# Redesigning a nanobody against RecX

The target is regulatory protein RecX from Actinomycetota, possibly a single domain of it: MLTHLKARGVEDQVANATIFRLQEAGLVNDLEFAKAWTESRHNHKKISKRVIATELRQKGVEQEQILEALETIDDGAEYQSAFSLAMKKYATMSRLESDVQIRRIQSLLQRKGFAFPVITQVIRDLGIGTEFND

The starting nanobody is: QVQLVESGGALVQPGGSLRLSCAASGFTISDNLVRWYRQAPGKEREWVAGMSTTRGYASYEDSVKGRFTISRDDARNTVYLQMNSLKPEDTAVYYCNVVRGREYWGQGTQVTVSS

Predicted starting complex, target first:
Amino acid sequence: MLTHLKARGVEDQVANATIFRLQEAGLVNDLEFAKAWTESRHNHKKISKRVIATELRQKGVEQEQILEALETIDDGAEYQSAFSLAMKKYATMSRLESDVQIRRIQSLLQRKGFAFPVITQVIRDLGIGTEFND
Amino acid sequence: QVQLVESGGALVQPGGSLRLSCAASGFTISDNLVRWYRQAPGKEREWVAGMSTTRGYASYEDSVKGRFTISRDDARNTVYLQMNSLKPEDTAVYYCNVVRGREYWGQGTQVTVSS
Repeated sequence: MLTHLKARGVEDQVANATIFRLQEAGLVNDLEFAKAWTESRHNHKKISKRVIATELRQKGVEQEQILEALETIDDGAEYQSAFSLAMKKYATMSRLESDVQIRRIQSLLQRKGFAFPVITQVIRDLGIGTEFND
Repeated sequence: QVQLVESGGALVQPGGSLRLSCAASGFTISDNLVRWYRQAPGKEREWVAGMSTTRGYASYEDSVKGRFTISRDDARNTVYLQMNSLKPEDTAVYYCNVVRGREYWGQGTQVTVSS
């Protein structure tokens, strides 16, 4: 059921609303809801684990079920999401100074809720403004 | 000097495949951010794909995701773009780009997808 909604190219907003309505109607339990919400938010919007946890708490999901749902996102997947967002943002800023590029990428990743170590590593991997001795 | 040279552009039918190459000289490309861009006639240059490390972290523009694959061969100091299921809208000059403190660009290679 949840997979069909995503496979039909339903807008993220519509898919999220449908997931929430199913939970309210008692058609999925809290853990099933948390996993579906996590997958939708992370895969489609590249939302960090921290922000997803906050959203699930606001929707009344207990902490243990939140933690279990978030385990479906491994550390490599979270880095990949942050990297993909940063790369796409960087591609839009080819004429800006390096310090501006870094600041805007950091701001984007912070708004998405990524932790500073992840943000720092992504910026390092982009190589913006790094001097090299060749 | 840092130099990037693209090759592999050709005329190909819709649904076909091509592999573009970007040979780097003057530096070792491992651990550098490498990217592919393209520019269709009358349009601005647009980002297509990027890869930061040998660990396989890559990102793609939405219209090419699942069809294009960026990769590299460290022994040959070369970056590749494997393009499958090509469409007429993929017709463009494709440019290799490396971020090494600043951006370096190749000269481009023409890809034409036409019946």

The site combines a helical surface of RecX, including Tyr79, Phe83, Met87, Tyr90, Asp125 and Leu126, with a terminal loop carrying Thr130, Phe132 and Asp134. Residues are numbered sequentially along each chain, with no antibody scheme. Each effect comes from comparing predicted interfaces, so structures and outcomes alike are computed, not measured. Every design is built on the incumbent, the best one so far.

1. What do Gly50→Thr and Arg100→Ser do together? Gly50 in CDR2 only grazes the target's Phe83 and Met87, while Arg100 in CDR3 lies against its Phe132 and forms a salt bridge with its Asp134. The design ranks far lower, and the model cannot place it reliably. Serine lacks arginine's reach and charge, and threonine may crowd the helix, so either could be responsible.

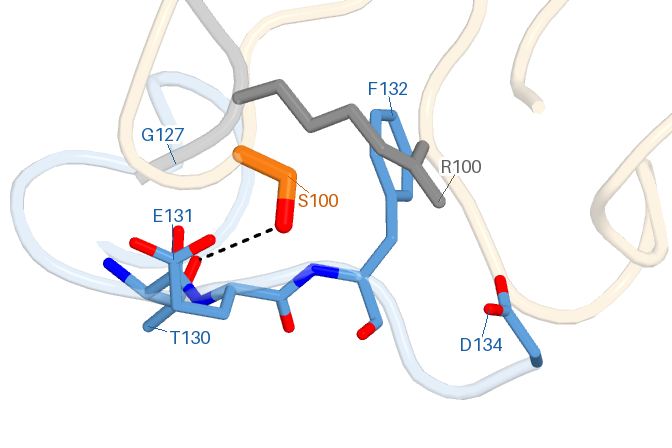
Arg100→Ser near the target's Thr130, Phe132 and Asp134, with the old side chain gray, the new one orange and target residues blue. These views use one predicted model apiece and draw its polar contacts as dashes; the text counts only contacts that most of the models share.

2. How does the pair Leu33→Val and Arg100→Val fare? Leu33 in CDR1 sits among the target's Phe83, Met87, Tyr90 and Leu126, and Arg100 meets the terminal loop. This one comes out behind in the prediction, with an uncertain pose. Both side chains get shorter, which plausibly loosens two parts of the interface at once.

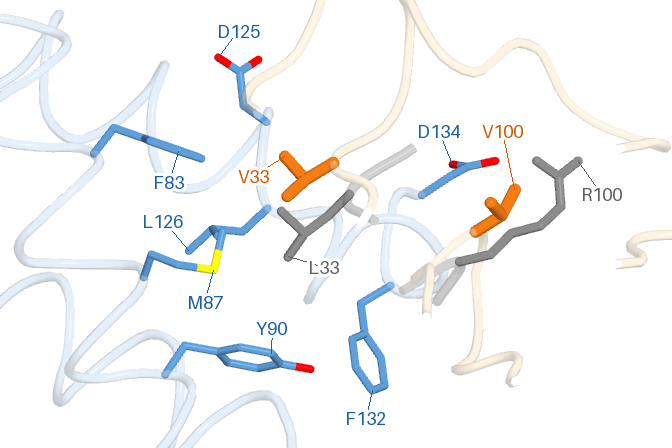
Leu33→Val and Arg100→Val with the target's Met87, Tyr90, Leu126, Phe132 and Asp134.

3. What about Asn32→Lys? This CDR1 asparagine just brushes the target's Phe132. The design ranks higher and becomes the incumbent. Lys32 forms a salt bridge with the target's Asp134, taking over from Arg100, which now hydrogen-bonds to target Thr130. The binder's Phe27 and Asp31 also reach the loop, though its Arg35 and Val99 lose contact with target Tyr90. A long, positive side chain seems well suited to this acidic tail.

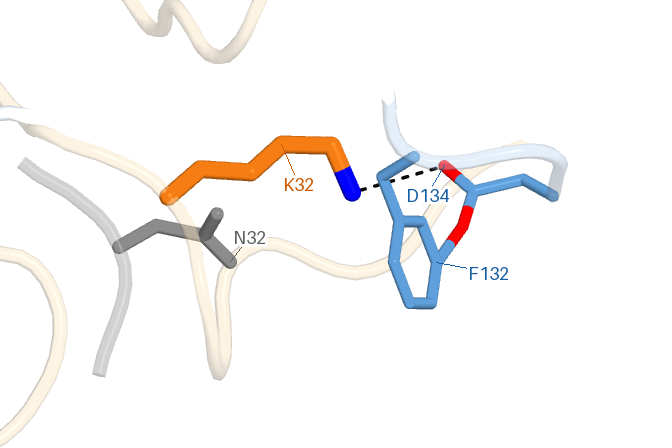
Asn32→Lys beside the target's Phe132 and Asp134.

4. What does Leu33→Val do by itself? In the incumbent, the leucine touches the target's Met87, Tyr90 and Leu126. The prediction puts the design far behind. Valine keeps Met87 and Leu126 but no longer reaches Tyr90, and the binder's Ser59 loses its hydrogen bond to target Ser84 and its contact with Met87. One carbon shorter and branched nearer the backbone, valine probably fills this hydrophobic patch less well.

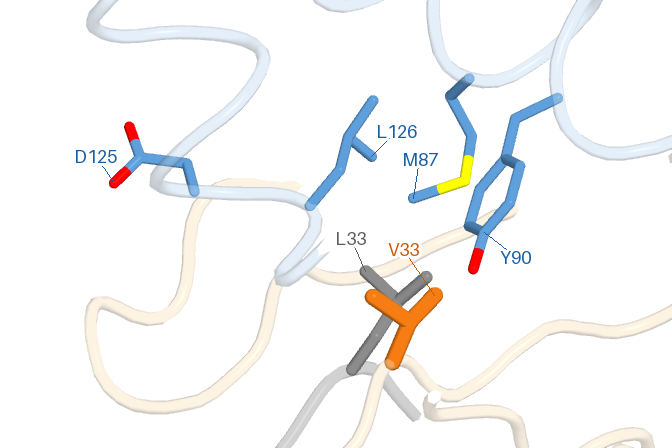
Leu33→Val among the target's Met87, Tyr90 and Leu126.

5. And Asp31→Met together with Leu33→Val? Asp31 in CDR1 rests on the target's Phe132, and Leu33 on the hydrophobic patch. The result ranks much lower, with no dependable pose. Valine alone already causes a large drop, so we learn only that methionine does not make up for it.

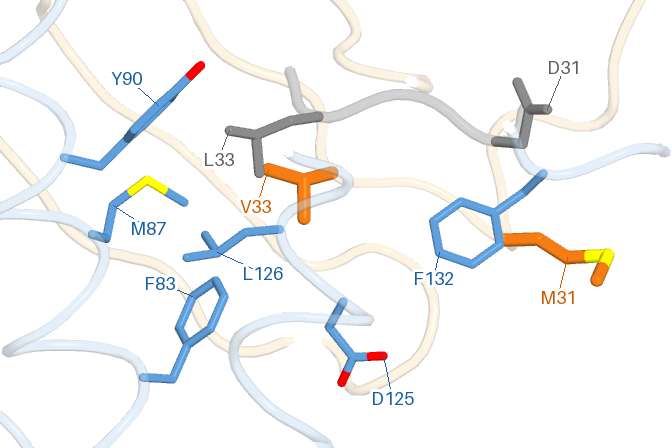
Leu33→Val and Asp31→Met with the target's Met87, Tyr90, Leu126 and Phe132.

6. How does Tyr57→Trp compare? The CDR2 tyrosine lies against the target's Tyr79 and Phe83. The two designs come out about level, and the incumbent stays. Tryptophan keeps both contacts and extends to the target's Gly76 and Gln80, while the binder's Thr28 gains a hydrogen bond to target Asp134. There seems to be room for either ring, with no clear reward for the larger one.

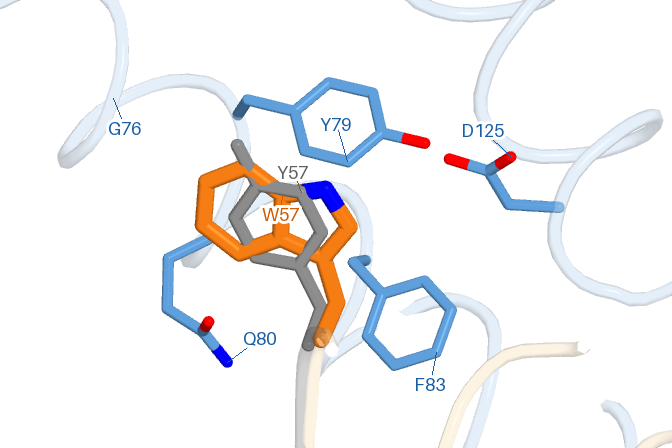
Tyr57→Trp against the target's Gly76, Tyr79, Gln80 and Phe83.

7. What follows from Arg55→Asn, Tyr57→Ile and Arg100→Lys? Arg55 in CDR2 touches the target's Gln121 and pairs with its Asp125. Tyr57 covers target Tyr79 and Phe83, and Arg100 contacts target Thr130 and Phe132. The design ranks lower. Asparagine trades the salt bridge for a hydrogen bond, isoleucine still lies on the helix, and lysine keeps the loop packing but loses the hydrogen bond to Thr130. The binder's Phe27, Asp31 and Ala58 also lose contacts. Several small losses may add up, and no one replacement can be blamed.

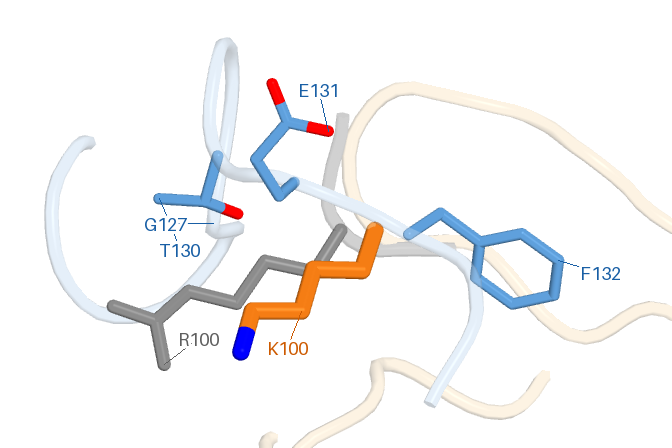
Arg100→Lys near the target's Thr130, Glu131 and Phe132.

8. Where do Asp31→Val and Gly101→Ala lead? Asp31 touches the target's Phe132, and Gly101 in CDR3 shares a backbone hydrogen bond with its Thr130. The design falls far behind in the prediction and has no trustworthy pose. Glycine permits close approaches and backbone angles that alanine may not, although the valine could matter too.

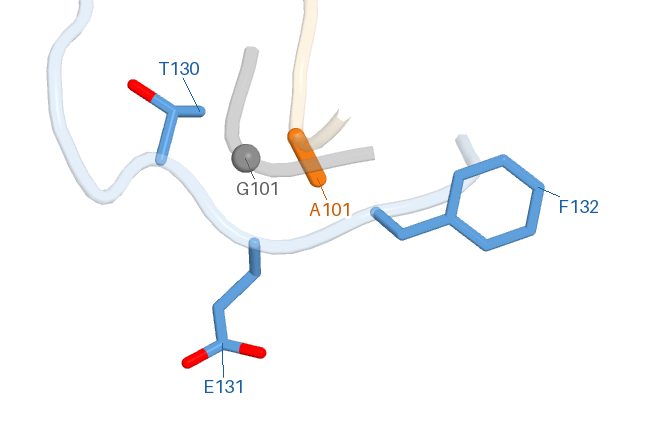
Gly101→Ala beside the target's Thr130, Glu131 and Phe132.

9. What is the effect of Thr28→His, Leu33→Ser and Arg55→Trp? Thr28 in CDR1 skims the target's Asp134, Leu33 occupies the hydrophobic patch, and Arg55 pairs with target Asp125. Together they rank far lower, leaving the placement unresolved. A small polar serine is a likely mismatch for the patch, but the other replacements are not tested separately.

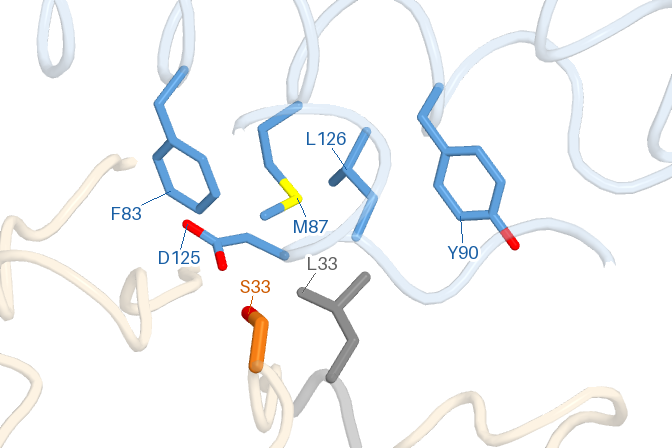
Leu33→Ser among the target's Phe83, Met87, Tyr90 and Leu126.

10. What about Thr28→Ile, Tyr57→Trp and Ala58→Thr? Thr28 is at the edge of the target's Asp134, Tyr57 lies on its Tyr79 and Phe83, and Ala58 in CDR2 has a backbone hydrogen bond to its Gln80. This design comes out ahead, and all three replacements carry forward. Ile28 hydrogen-bonds to Asp134 through its backbone, Trp57 adds contact with Gln80, and Thr58 keeps the existing bond. Arg100 leaves target Thr130 and regains Asp134. Since tryptophan alone made little difference, the gain probably needs at least one of its companions.

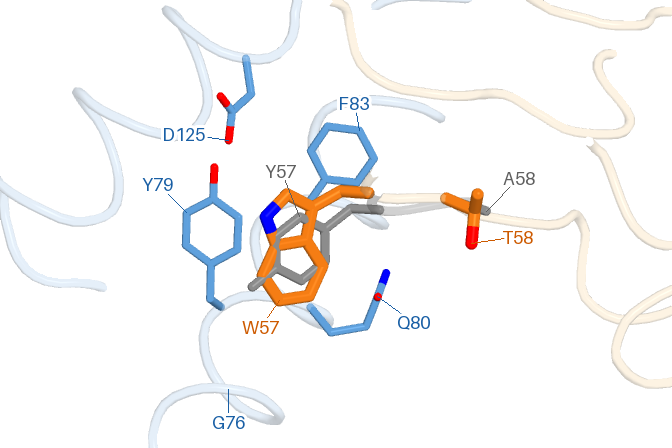
Tyr57→Trp and Ala58→Thr along the target's Tyr79, Gln80 and Phe83.

11. How do Ile28→Thr, Thr58→Ala and Arg100→Asn play out? Ile28 and Thr58 bond through their backbones to the target's Asp134 and Gln80, respectively, and Arg100 engages its Phe132 and Asp134. The ranking drops sharply, and no convincing pose emerges. The two reversions recreate design 6, which held its own, so the remaining difference points to Arg100→Asn. Asparagine is probably too short for the loop, and it has no charge.

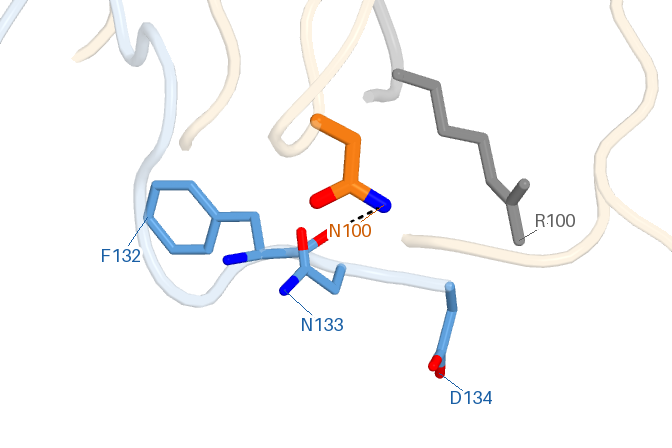
Arg100→Asn near the target's Phe132, Asn133 and Asp134.

12. What does Leu33→Val do in the current incumbent? The leucine still contacts the target's Met87, Tyr90 and Leu126. The design ranks far lower, this time without a reliable pose. Seeing the same single replacement cost so much in two backgrounds strengthens the inference that leucine's shape matters here.

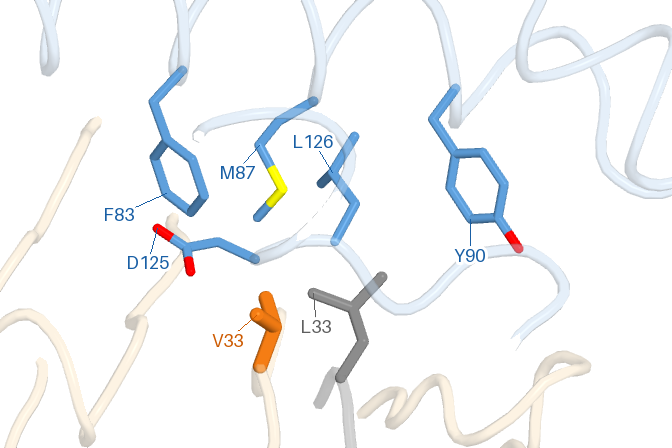
Leu33→Val with the target's Phe83, Met87, Tyr90 and Leu126.

13. What happens with Ser52→Arg and Arg55→Lys? Ser52 in CDR2 fits against the target's Phe83 and Asp125, and Arg55 touches its Gln121 and forms a salt bridge with Asp125. The prediction leaves this design well behind and cannot settle its position. Lysine preserves the charge, so the more likely trouble is a bulky arginine in a space that held serine.

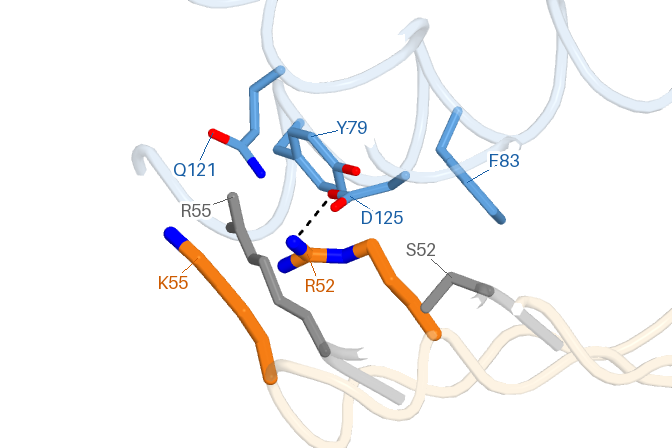
Ser52→Arg and Arg55→Lys near the target's Phe83, Gln121 and Asp125.

14. And Ser30→Arg with Arg55→Gly? Ser30 in CDR1 has no consistent contact with the target, whereas Arg55 meets its Gln121 and Asp125. The pair ranks higher, giving a new incumbent. Neither new residue steadily touches RecX, and the contacts do not explain the gain. Arg100 recovers its hydrogen bond to target Thr130 but loses one to the Asp134 backbone, and the binder's Asp31 no longer sits near that like charge. At least in this combination, the Arg55 salt bridge is dispensable.

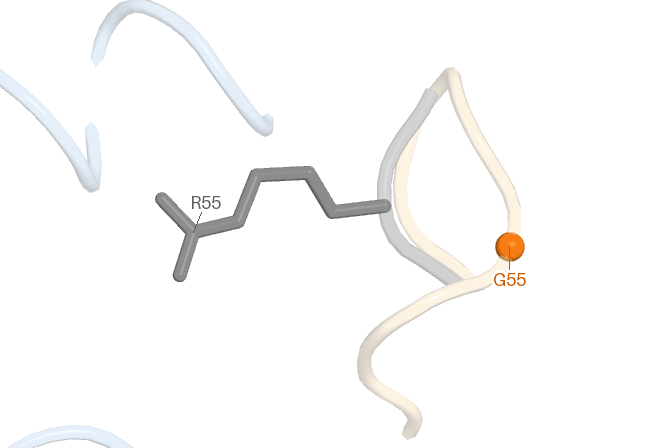
Arg55→Gly with the two binders overlaid and no target residue near enough to draw.

15. How do Lys32→Arg and Arg35→Tyr fare? Lys32 pairs with the target's Asp134, and Arg35 in CDR1 rests on its Met87. The design ranks much lower, with its pose in doubt. Position 32 stays positive, which casts more suspicion on the rigid ring at 35, though neither replacement is isolated.

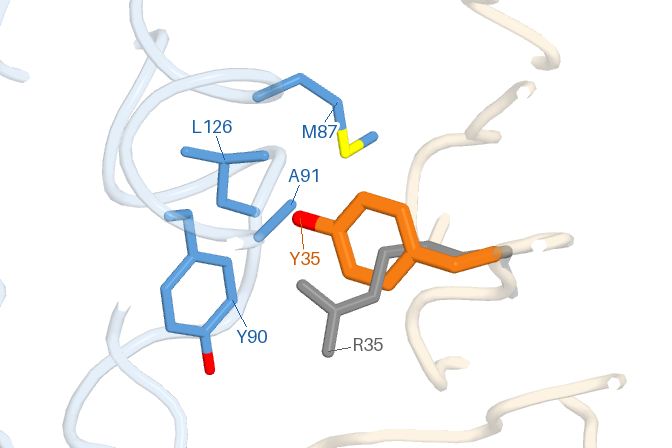
Arg35→Tyr, overlaid on the incumbent's pose, near the target's Met87, Tyr90 and Ala91.

16. What comes of Ile28→Thr, Leu33→Ala and Trp57→Ser? Ile28 now only brushes the target's Asp134, Leu33 fills the hydrophobic patch, and Trp57 covers target Tyr79, Gln80 and Phe83. The design comes out behind, and the binder shifts. Thr28 makes no steady contact, Ala33 keeps only target Leu126, and Ser57 touches Phe83 and hydrogen-bonds to Gln80. Contacts appear elsewhere, including a salt bridge from binder Glu44 to target Arg95, but they apparently do not offset the lost packing.

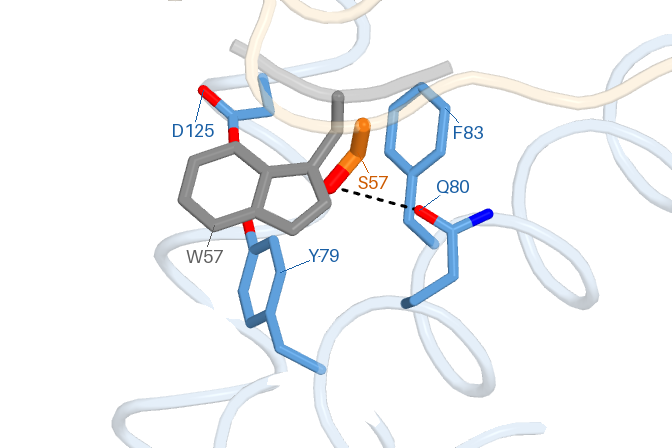
Trp57→Ser beside the target's Tyr79, Gln80 and Phe83.

17. What about Ile28→His with Arg35→Tyr? Ile28 lies at the fringe of the target's Asp134, and Arg35 against its Met87. The prediction ranks this far lower and offers no firm pose. Tyrosine at 35 now features in two large drops, suggesting a poor fit, although histidine at 28 does too.

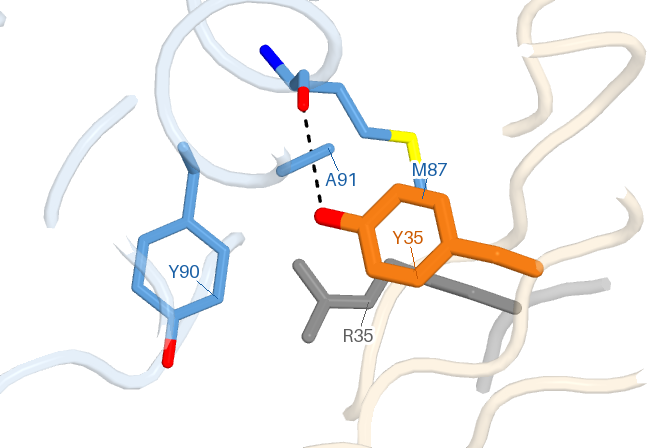
Arg35→Tyr near the target's Met87, Tyr90 and Ala91.

18. What do Ser52→Tyr, Thr58→Met and Glu103→Trp do? Ser52 contacts the target's Phe83 and Asp125, Thr58 bonds to its Gln80, and Glu103 in CDR3 grazes its Ser94. The design comes out far behind, with no credible placement. All three side chains grow, so crowding is plausible, particularly at position 52, where arginine also accompanied a large drop.

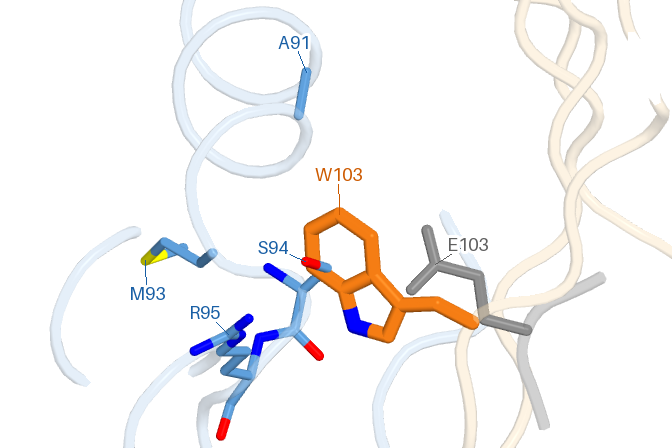
Glu103→Trp, overlaid on the incumbent's pose, near the target's Met93, Ser94 and Arg95.

The best overall is design 14, which carries Thr28→Ile, Ser30→Arg, Asn32→Lys, Arg55→Gly, Tyr57→Trp and Ala58→Thr. It ranks far higher than the start, and its predicted interface is moderately confident: QVQLVESGGALVQPGGSLRLSCAASGFIIRDKLVRWYRQAPGKEREWVAGMSTTGGWTSYEDSVKGRFTISRDDARNTVYLQMNSLKPEDTAVYYCNVVRGREYWGQGTQVTVSS

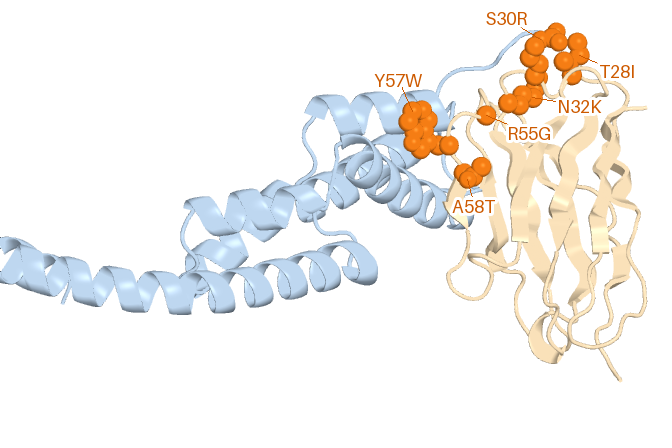
The final complex, with the target pale blue, the binder pale orange and the side chains that differ from the start as orange spheres.

What does RecX want from a binder? On the helical surface, the predictions favor leucine at binder position 33, reaching the target's Met87, Tyr90 and Leu126, and an aromatic ring at 57 over its Tyr79 and Phe83. The binder's Trp47, Tyr37 and Ser59 complete that face but were never varied. At the terminal loop, they favor Lys32 opposite the target's Asp134 and Arg100 along its Thr130 and Phe132.

The clearest things to avoid are valine at 33 and asparagine at 100, and every other design that changes either position also ranks lower. With less certainty, since those replacements always came in combination, the predictions favor keeping Gly50, Ser52 and Gly101 small and avoiding tyrosine at 35.